# Notebook: mutants of an antibody Fv against a Microvirga HMA domain

The surface under the binder was the C-terminal tail of the target, an HMA domain-containing protein from Microvirga, together with the start of a nearby helix. Structures and binding outcomes alike were computed here, never measured.

Target: MHLFHVPGLTCGGCLGFVTRALHGIDPAAHIEADLPARTIRVISARFESALLRALRDAGYAAAPVLQPWG

Starting design, VH and VL: VH: EVKLEESGGGLVQPGGSMKLSCVASRFEFSKMYINWVRQSPEKGLEWVAQIQSKSKNYATHYAESVKGRFTISRDDSKSSVYLQMNNLRAEDTGIYYCTGGNFANWGQGTLVTVSA VL: DIVMTQAAPSVPVTPGESVSISCRSSKSVVRSDGTIMLYWFLQRPGQSPQLLIYRAEYRLSGVPDRFSGSGSGTAFTLRISRVEAEDVGVYYCMQNLEPPYTFGAGTKLELK

Co-folded model of the target and the binder:
């Protein structure tokens, strides 16, 4: 499970594009968004780096949210 | 915004004991891993100990230099972490920081001086 | 233990210049999931360390975009564009892959 901050995630339409980009590399991925926080929660078997690259390639800068565990 | 605050430092003789406390505010403390990191002119920043969350069964790790002498513990109901330091040595002198949130949050530090 | 080496103990800089600070690890700090467990901190005079960059390249919220991190494997760079007076202090790299978590000795950034 991954948590990303996506500054460009400003609306529901943007979430549609983000979801499509991630499903391009993992069709089974589950995505939940918090639009006010501009974050997404992604459940995927793919590496974090692959998910971040897919978002970047779709035009969305993204960073992993630093979790309190670690 | 998470705030961490250390306390309990001071002057102690070699062989003595001291207990440091770290209190957290405004965060889901129970999910947080907490580390103690100390700083001295001679060794710079030196990680000392970690305690993990309840979901990790409060697993602990220690730097080799403090194993057997220091014990890290936590009380989630008080949003607190403790460092019990026994058999203190001169080389344990330094500023002790409590840090959490994956090293994103640091307290102000508490000075521990071990001197005869 | 993973040894973190910052070869330069200090770097003098004129305000407005750009600077790079290097860090090397004695072995790879890449976790099994591909995550690079390399962190950068700034300690300003009289203050606690503050996290700037996590996972080699990601800025913590509130860190100005003139700070950027790069590198992989065992070699890492922190770049500061257009240095300001508030950037003065000691910069540390740290590996967060495995205990004992280890810091570099620091690189002091000083204004000329």
């Amino acid at each position: 499970m991954h948590l990303f901050h996506v500054p460009g995630l400003t609306c529901g339409g943007c979430l549609g594009f983000v979801t499509r980009a991630l499903h391009g590399i993992d069709p089974a991925a589950h995505i939940e968004a918090d639009l006010p926080a501009r974050t997404i929660r992604v459940i995927s078997a793919r590496f974090e780096s692959a998910l971040l690259r897919a978002l970047r390639d779709a035009g969305y800068a993204a960073a992993p949210v630093l979790q309190p565990w670690g | 915004e998470v705030k961490l605050e250390e306390s309990g430092g001071g002057l102690v003789q070699p062989g003595g004991s001291m207990k440091l406390s770290c209190v957290a505010s405004r965060f889901e403390f129970s999910k947080m891993y907490i580390n103690w990191v100390r700083q001295s002119p001679e060794k710079g920043l030196e990680w000392v100990a970690q305690i993990q969350s309840k979901s990790k069964n409060y697993a602990t790790h220690y730097a080799e230099s403090v194993k057997g002498r220091f014990t890290i513990s936590r009380d989630d109901s008080k949003s607190s972490v403790y460092l019990q330091m026994n058999n203190l040595r001169a080389e344990d002198t330094g500023i002790y920081y409590c840090t959490g949130g994956n090293f994103a949050n640091w307290g102000q530090g508490t000075l521990v001086t071990v001197s005869a | 233990d993973i040894v973190m080496t910052q070869a330069a103990p200090s770097v003098p800089v004129t305000p407005g210049e750009s600077v790079s600070i290097s860090c090397r690890s004695s072995k790879s700090v890449v976790r099994s999931d591909g995550t690079i467990m390399l962190y950068w901190f700034l300690q300003r005079p009289g203050q606690s360390p503050q996290l700037l960059i996590y996972r080699a390249e990601y800025r913590l919220s509130g860190v100005p975009d003139r700070f950027s991190g790069s590198g992989s494997g065992t070699a890492f760079t922190l770049r500061i564009s257009r240095v300001e007076a508030e950037d003065v202090g000691v910069y540390y790299c740290m590996q967060n892959l495995e205990p004992p978590y280890t810091f570099g000795a620091g690189t002091k950034l000083e204004l000329k």

Residues were numbered sequentially along each chain. In the starting model, VH covered the end of the tail: Met32 lay against target Pro68, Tyr33 shared a backbone-to-backbone hydrogen bond with Pro68 and sat on Trp69 and Gly70, and the Asn102 side chain hydrogen-bonded to the backbone of Gln67. VL held the rest: Tyr54 and Tyr58 rested on Pro64, Arg55 formed a salt bridge with Glu48, and Asp33 lay against Phe47. This was the first parent sequence.

1. Given VH Tyr33→Trp + VL Asp33→Ile + VL Tyr58→Thr, the mutant was expected to fall short of the parent sequence in binding the target. The old residues had touched Trp69 and Gly70, Phe47, and Ala63 and Pro64 respectively. The mutant's own pose was too uncertain to read. Threonine offers far less surface than tyrosine, which may have cost contact at Pro64, but the three swaps were not separated. The parent stayed.

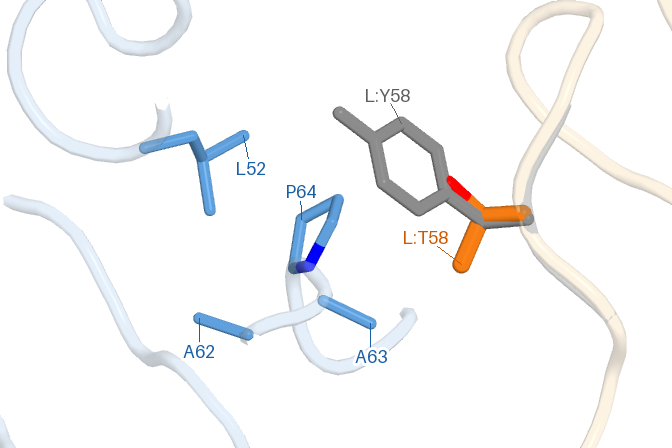
Close-up of VL Tyr58→Thr laid onto the earlier design's pose, with the old side chain gray, the new one orange, and target Leu52, Ala62, Ala63 and Pro64 blue. Only one of the repeated predictions is pictured each time, with dashes for its possible hydrogen bonds; the description keeps to bonds found in a majority of the models.

2. VH Phe27→Leu + Gly101→Phe + Asn102→Ile + Ala104→Trp probably impaired binding. Asn102 had held the Gln67 backbone through its side chain and lain on Leu66 and Gly70; Gly101 and Ala104 had only grazed the tail, and Phe27 had no steady contact. No new pose could be trusted. Isoleucine cannot make a side-chain hydrogen bond, a likely part of the loss. The parent stayed.

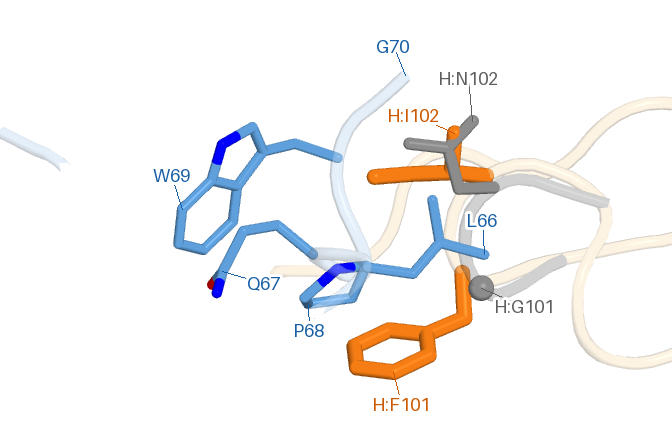
Close-up of VH Asn102→Ile and Gly101→Phe laid onto the earlier design's pose, near target Leu66, Gln67, Pro68, Trp69 and Gly70.

3. Change: VH Gly101→Tyr + VL Tyr39→Ile. Predicted effect on the binder's hold on the target: neither tighter nor looser. Tyr101 settled on Trp69 and Gly70, where glycine had made only slight contact with the tail. Meanwhile VH Tyr33 came off Trp69, Asn102 came off Gly70, and VL position 39 lost its faint touch on Leu66. Gains and losses may simply have cancelled. The parent stayed.

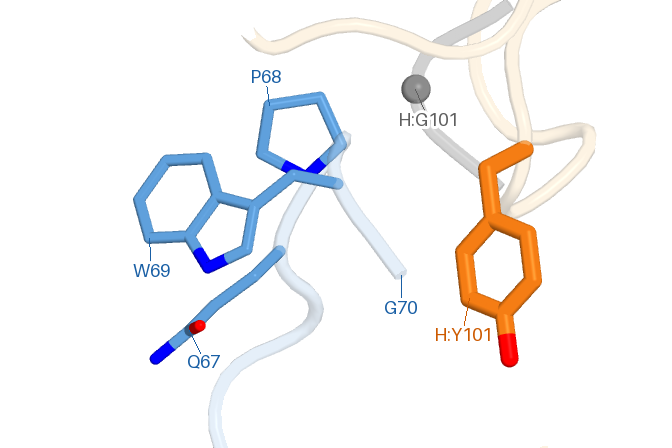
Close-up of VH Gly101→Tyr, with the old binder laid onto the new pose, near target Gln67, Pro68, Trp69 and Gly70.

4. The VH Met32→Tyr + VL Gly34→Glu mutant showed improved predicted binding to the target, by a large margin. Tyr32 kept the place on Pro68 that methionine had held. Glu34 lay against Phe47 and hydrogen-bonded to Ser49, where glycine had barely reached Phe47, and VL Glu57 gained a salt bridge with target Arg56. The added polar and charged contacts plausibly helped, though the swaps were not tested apart. This mutant became the parent sequence.

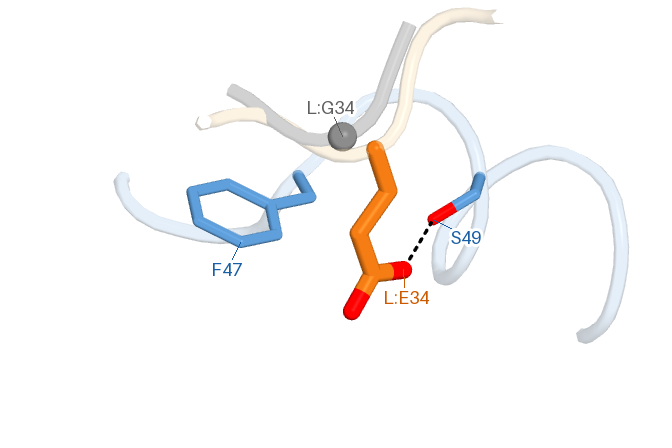
Close-up of VL Gly34→Glu near target Phe47 and Ser49.

5. Introduced into this binder, VH Tyr33→Leu + VL Tyr54→Met + VL Leu60→Ala + VL Asn96→Leu was a predicted setback for binding, and a large one. Tyr33 had covered Trp69 and Gly70; Tyr54 had covered Pro64 and Leu66 while its side chain bonded to the Pro64 backbone. Leu60 and Asn96 were at the fringe. The new contacts could not be read with confidence. Two aromatic rings were lost at once, a possible reason, but no single swap can be blamed. The parent stayed.

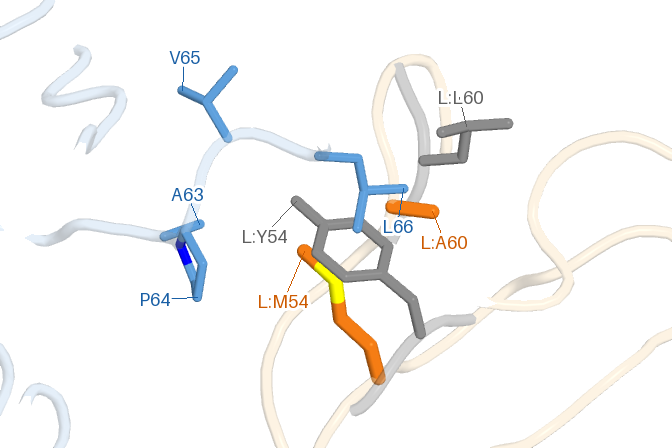
Close-up of VL Tyr54→Met and Leu60→Ala near target Ala63, Pro64, Val65 and Leu66.

6. The thing to know about VH Gln52→Arg + VH Lys56→Arg + VL Tyr58→Phe is that it was predicted to strengthen the interaction with the target, plainly. Phe58 kept Ala63 and Pro64 and added Leu52. These target residues are nonpolar, so an all-hydrocarbon ring probably suits them. Neither VH position touched the target steadily before or after, so their share is unknown. This mutant became the parent sequence.

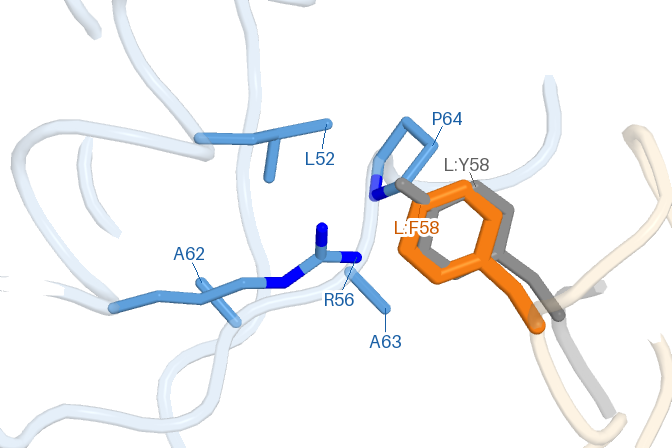
Close-up of VL Tyr58→Phe near target Leu52, Arg56, Ala62, Ala63 and Pro64.

7. Given VH Tyr33→Gly + VL Tyr54→Phe + VL Pro99→Arg, the mutant was expected to equal the parent sequence in binding the target. Gly33 gave up its packing on Trp69 but formed a backbone-to-backbone hydrogen bond with it. Phe54 stayed on Pro64 and Leu66 without tyrosine's hydrogen bond. VH Arg52 and Ser53 gained holds on Gly70, while VH Lys31, VH Asn102 and VL Tyr39 each lost a tail contact. Arg99 touched nothing steadily. The trade looked roughly even, and the parent stayed.

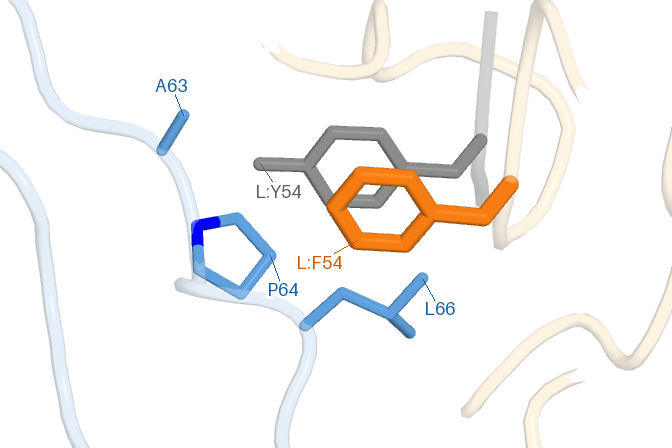
Close-up of VL Tyr54→Phe near target Ala63, Pro64 and Leu66.

8. VH Gly101→Lys + VL Leu60→Asn probably impaired binding. Lys101 only grazed the tail, as glycine had, and Asn60 only grazed Leu66, as leucine had. Elsewhere VH Tyr33 gained Gly70, but Asn102 came off Gln67, and VL Tyr39 and Arg55 lost side-chain hydrogen bonds to the Gly70 backbone. Polar asparagine is a poorer match for Leu66, which may have contributed. The parent stayed.

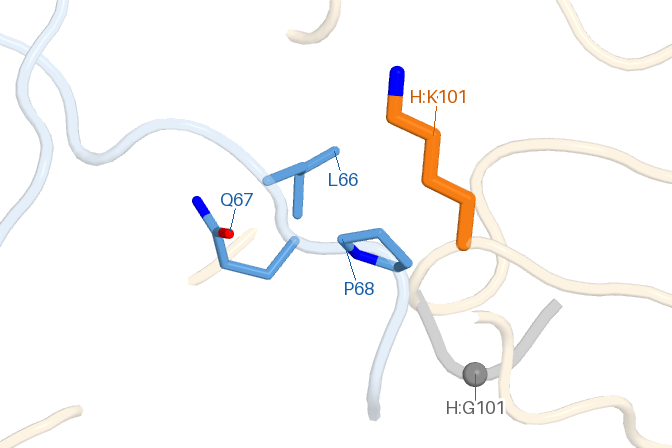
Close-up of VH Gly101→Lys, with the old binder laid onto the new pose, near target Leu66, Gln67 and Pro68.

9. Change: VL Ser32→Gly + VL Phe58→Val. Predicted effect on the binder's hold on the target: much looser. Phe58 had covered Leu52, Ala63 and Pro64, while Ser32 had only brushed Phe47. The replacement pose was not dependable. Valine is nonpolar too, but smaller and without a ring, so it probably filled this patch poorly. The parent stayed.

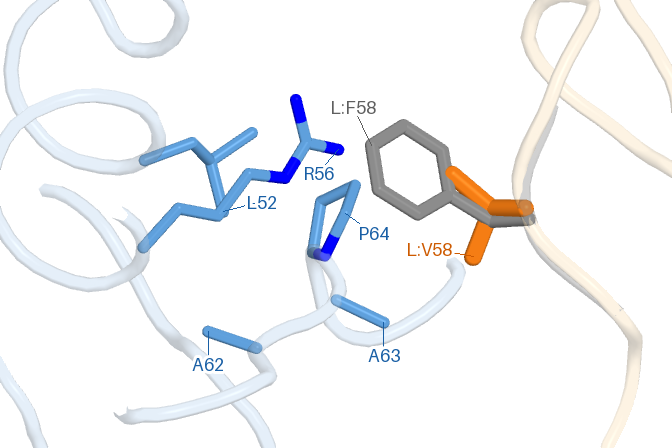
Close-up of VL Phe58→Val laid onto the earlier design's pose, near target Leu52, Arg56, Ala62, Ala63 and Pro64.

10. The VL Phe58→Met + VL Leu60→Phe mutant showed reduced predicted binding to the target, again by a large margin. Position 58 lost its ring from the Leu52, Ala63 and Pro64 patch, and position 60, lightly touching Leu66, gained one. The model gave no reliable new contacts. Methionine is nonpolar but not aromatic, which may matter here; the bulk added at position 60 cannot be ruled out. The parent stayed.

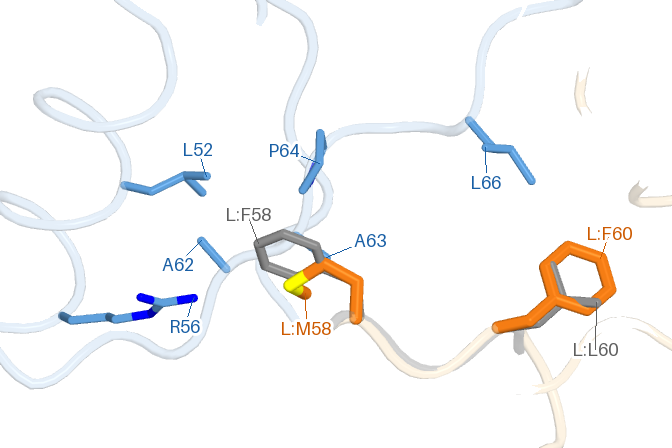
Close-up of VL Phe58→Met and Leu60→Phe laid onto the earlier design's pose, near target Leu52, Arg56, Ala62, Ala63, Pro64 and Leu66.

11. Introduced into this binder, VL Asp33→Thr + Glu34→Met + Leu60→Ile was a predicted setback for binding, and a large one. Met34 still lay on Phe47 but lost the hydrogen bond to Ser49, and Thr33 merely skimmed Phe47. Ile60 changed little. The Glu57 salt bridge with Arg56 also vanished, as did VH Lys31 on Pro68 and Asn102 on Gln67. Removing two acidic side chains probably hurt. The parent stayed.

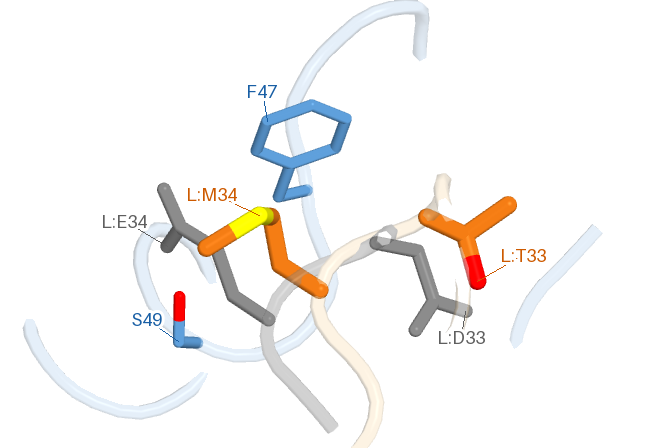
Close-up of VL Glu34→Met and Asp33→Thr near target Phe47 and Ser49.

12. The thing to know about VH Gly101→Glu + VL Glu57→Gln is that it was predicted to weaken the interaction with the target, severely. Gln57 made no steady contact where Glu57 had paired with Arg56; uncharged glutamine cannot form a salt bridge, a likely contributor. Glu101 only skimmed Trp69 and Gly70, and VH Lys31, Tyr33 and Asn102 lost their packing on Pro68, Trp69 and Gln67. The parent stayed.

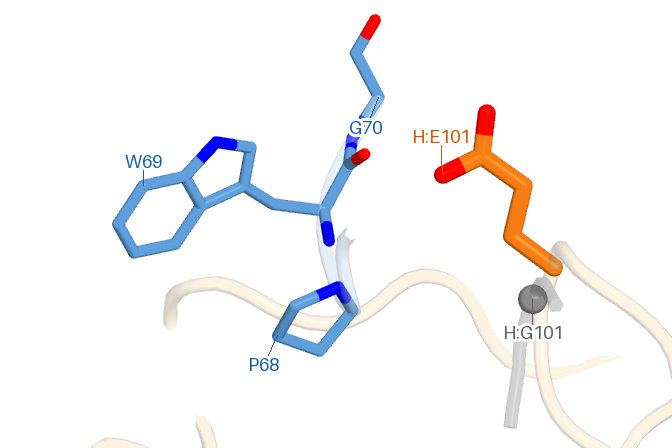
Close-up of VH Gly101→Glu near target Pro68, Trp69 and Gly70.

13. Given VH Tyr33→Gly + VL Thr35→Ile + VL Tyr54→Phe + VL Asn96→Thr, the mutant was expected to surpass the parent sequence in binding the target, plainly. Gly33 again bonded to Trp69 through its backbone, and Phe54 again covered Pro64 and Leu66. VH Gln50 and Arg52 now lay on Trp69, and Arg52's side chain reached the Gly70 backbone. Small glycine may have left them room. Ile35 still grazed Glu48, Thr96 lost its faint touch on the tail, and VH Lys31, VH Asn102 and VL Tyr39 each lost a contact. Two of these swaps had only broken even alongside VL Pro99→Arg, so the source of the gain is unresolved. This mutant became the parent sequence.

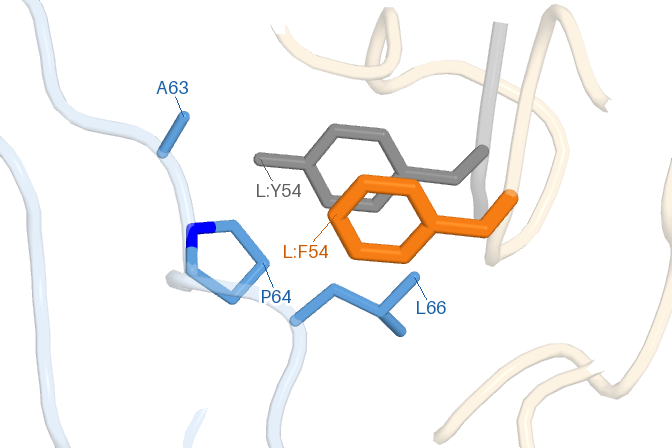
Close-up of VL Tyr54→Phe near target Ala63, Pro64 and Leu66.

14. VH Tyr32→Phe + VH Gly33→Phe + VL Phe58→Val probably impaired binding, by a large margin. Phe32 moved from Pro68 to Trp69; Phe33 kept the backbone bond to Trp69 and added Gly70. But Gln50 and Arg52 lost Trp69, and Arg52 lost its bond to Gly70, perhaps crowded out by the larger residue at 33. Val58 kept only Pro64. New touches by VH Lys31 on Trp69 and VL Phe54 on Val65 did not make up for this. The parent stayed.

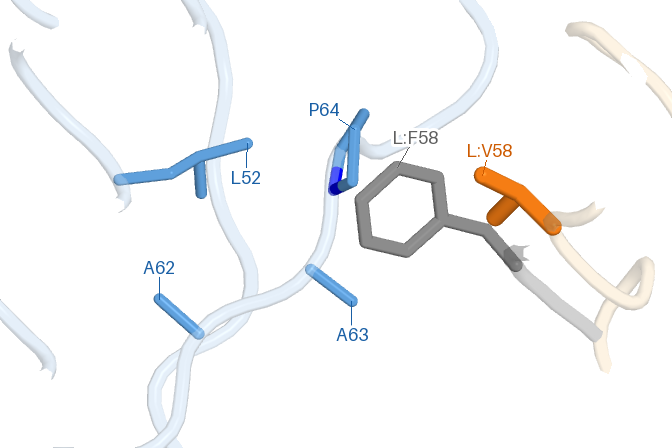
Close-up of VL Phe58→Val near target Leu52, Ala62, Ala63 and Pro64.

15. Change: VH Ile34→Met + VL Glu98→Gln. Predicted effect on the binder's hold on the target: neither tighter nor looser. Neither position had a steady target contact before or after, which fits the flat result. The parent stayed.

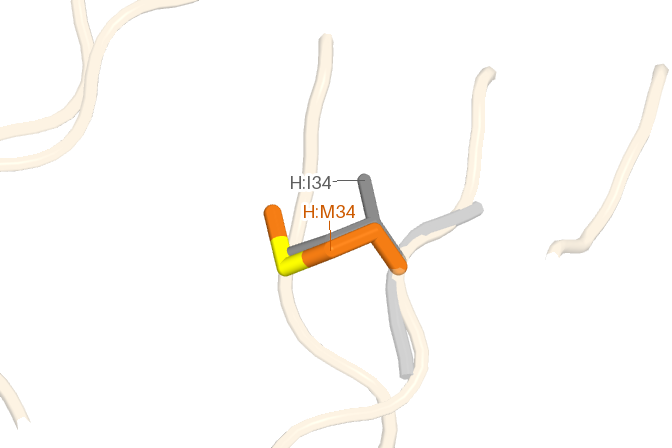
Close-up of VH Ile34→Met, with no target residue close enough to be drawn.

The best design overall was therefore mutant 13, predicted to bind far better than the start, with moderate confidence in its modelled interface.

Final design, VH and VL: VH: EVKLEESGGGLVQPGGSMKLSCVASRFEFSKYGINWVRQSPEKGLEWVAQIRSKSRNYATHYAESVKGRFTISRDDSKSSVYLQMNNLRAEDTGIYYCTGGNFANWGQGTLVTVSA VL: DIVMTQAAPSVPVTPGESVSISCRSSKSVVRSDEIIMLYWFLQRPGQSPQLLIFRAEFRLSGVPDRFSGSGSGTAFTLRISRVEAEDVGVYYCMQTLEPPYTFGAGTKLELK

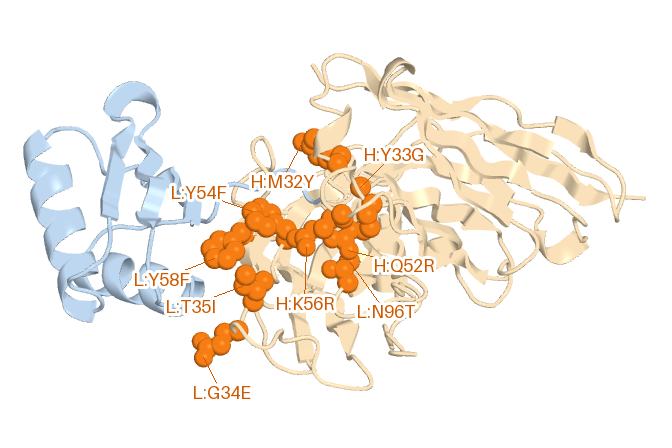
The whole final complex, target pale blue and binder pale orange, with side chains that differ from the start as orange spheres.

What did this target want? The predictions favored an aromatic side chain at VL 58, above all phenylalanine, against Leu52, Ala63 and Pro64; every set that put threonine, valine or methionine there lost. VL 54 also seemed to want a ring on Pro64 and Leu66, with tyrosine and phenylalanine both accepted. Around the helix, the predictions favored acidic residues at VL 34 and 57, facing Ser49 and Arg56, and VL Arg55 paired with Glu48 throughout the final interface, though it was never varied. Asp33 and Leu60 in VL are best kept, since every set replacing them lost.

At the tail, the final design favored VH Tyr32 on Pro68, glycine at 33, and Gln50 and Arg52 on Trp69, with Asn102 holding the Gln67 backbone. Tryptophan, leucine and phenylalanine at VH 33 appeared only in losing sets, although the original tyrosine was workable. At VH 101, glycine is the safer choice: tyrosine broke even, while phenylalanine, lysine and glutamate came with losses. Most swaps were tested together, so these remain leanings rather than proofs.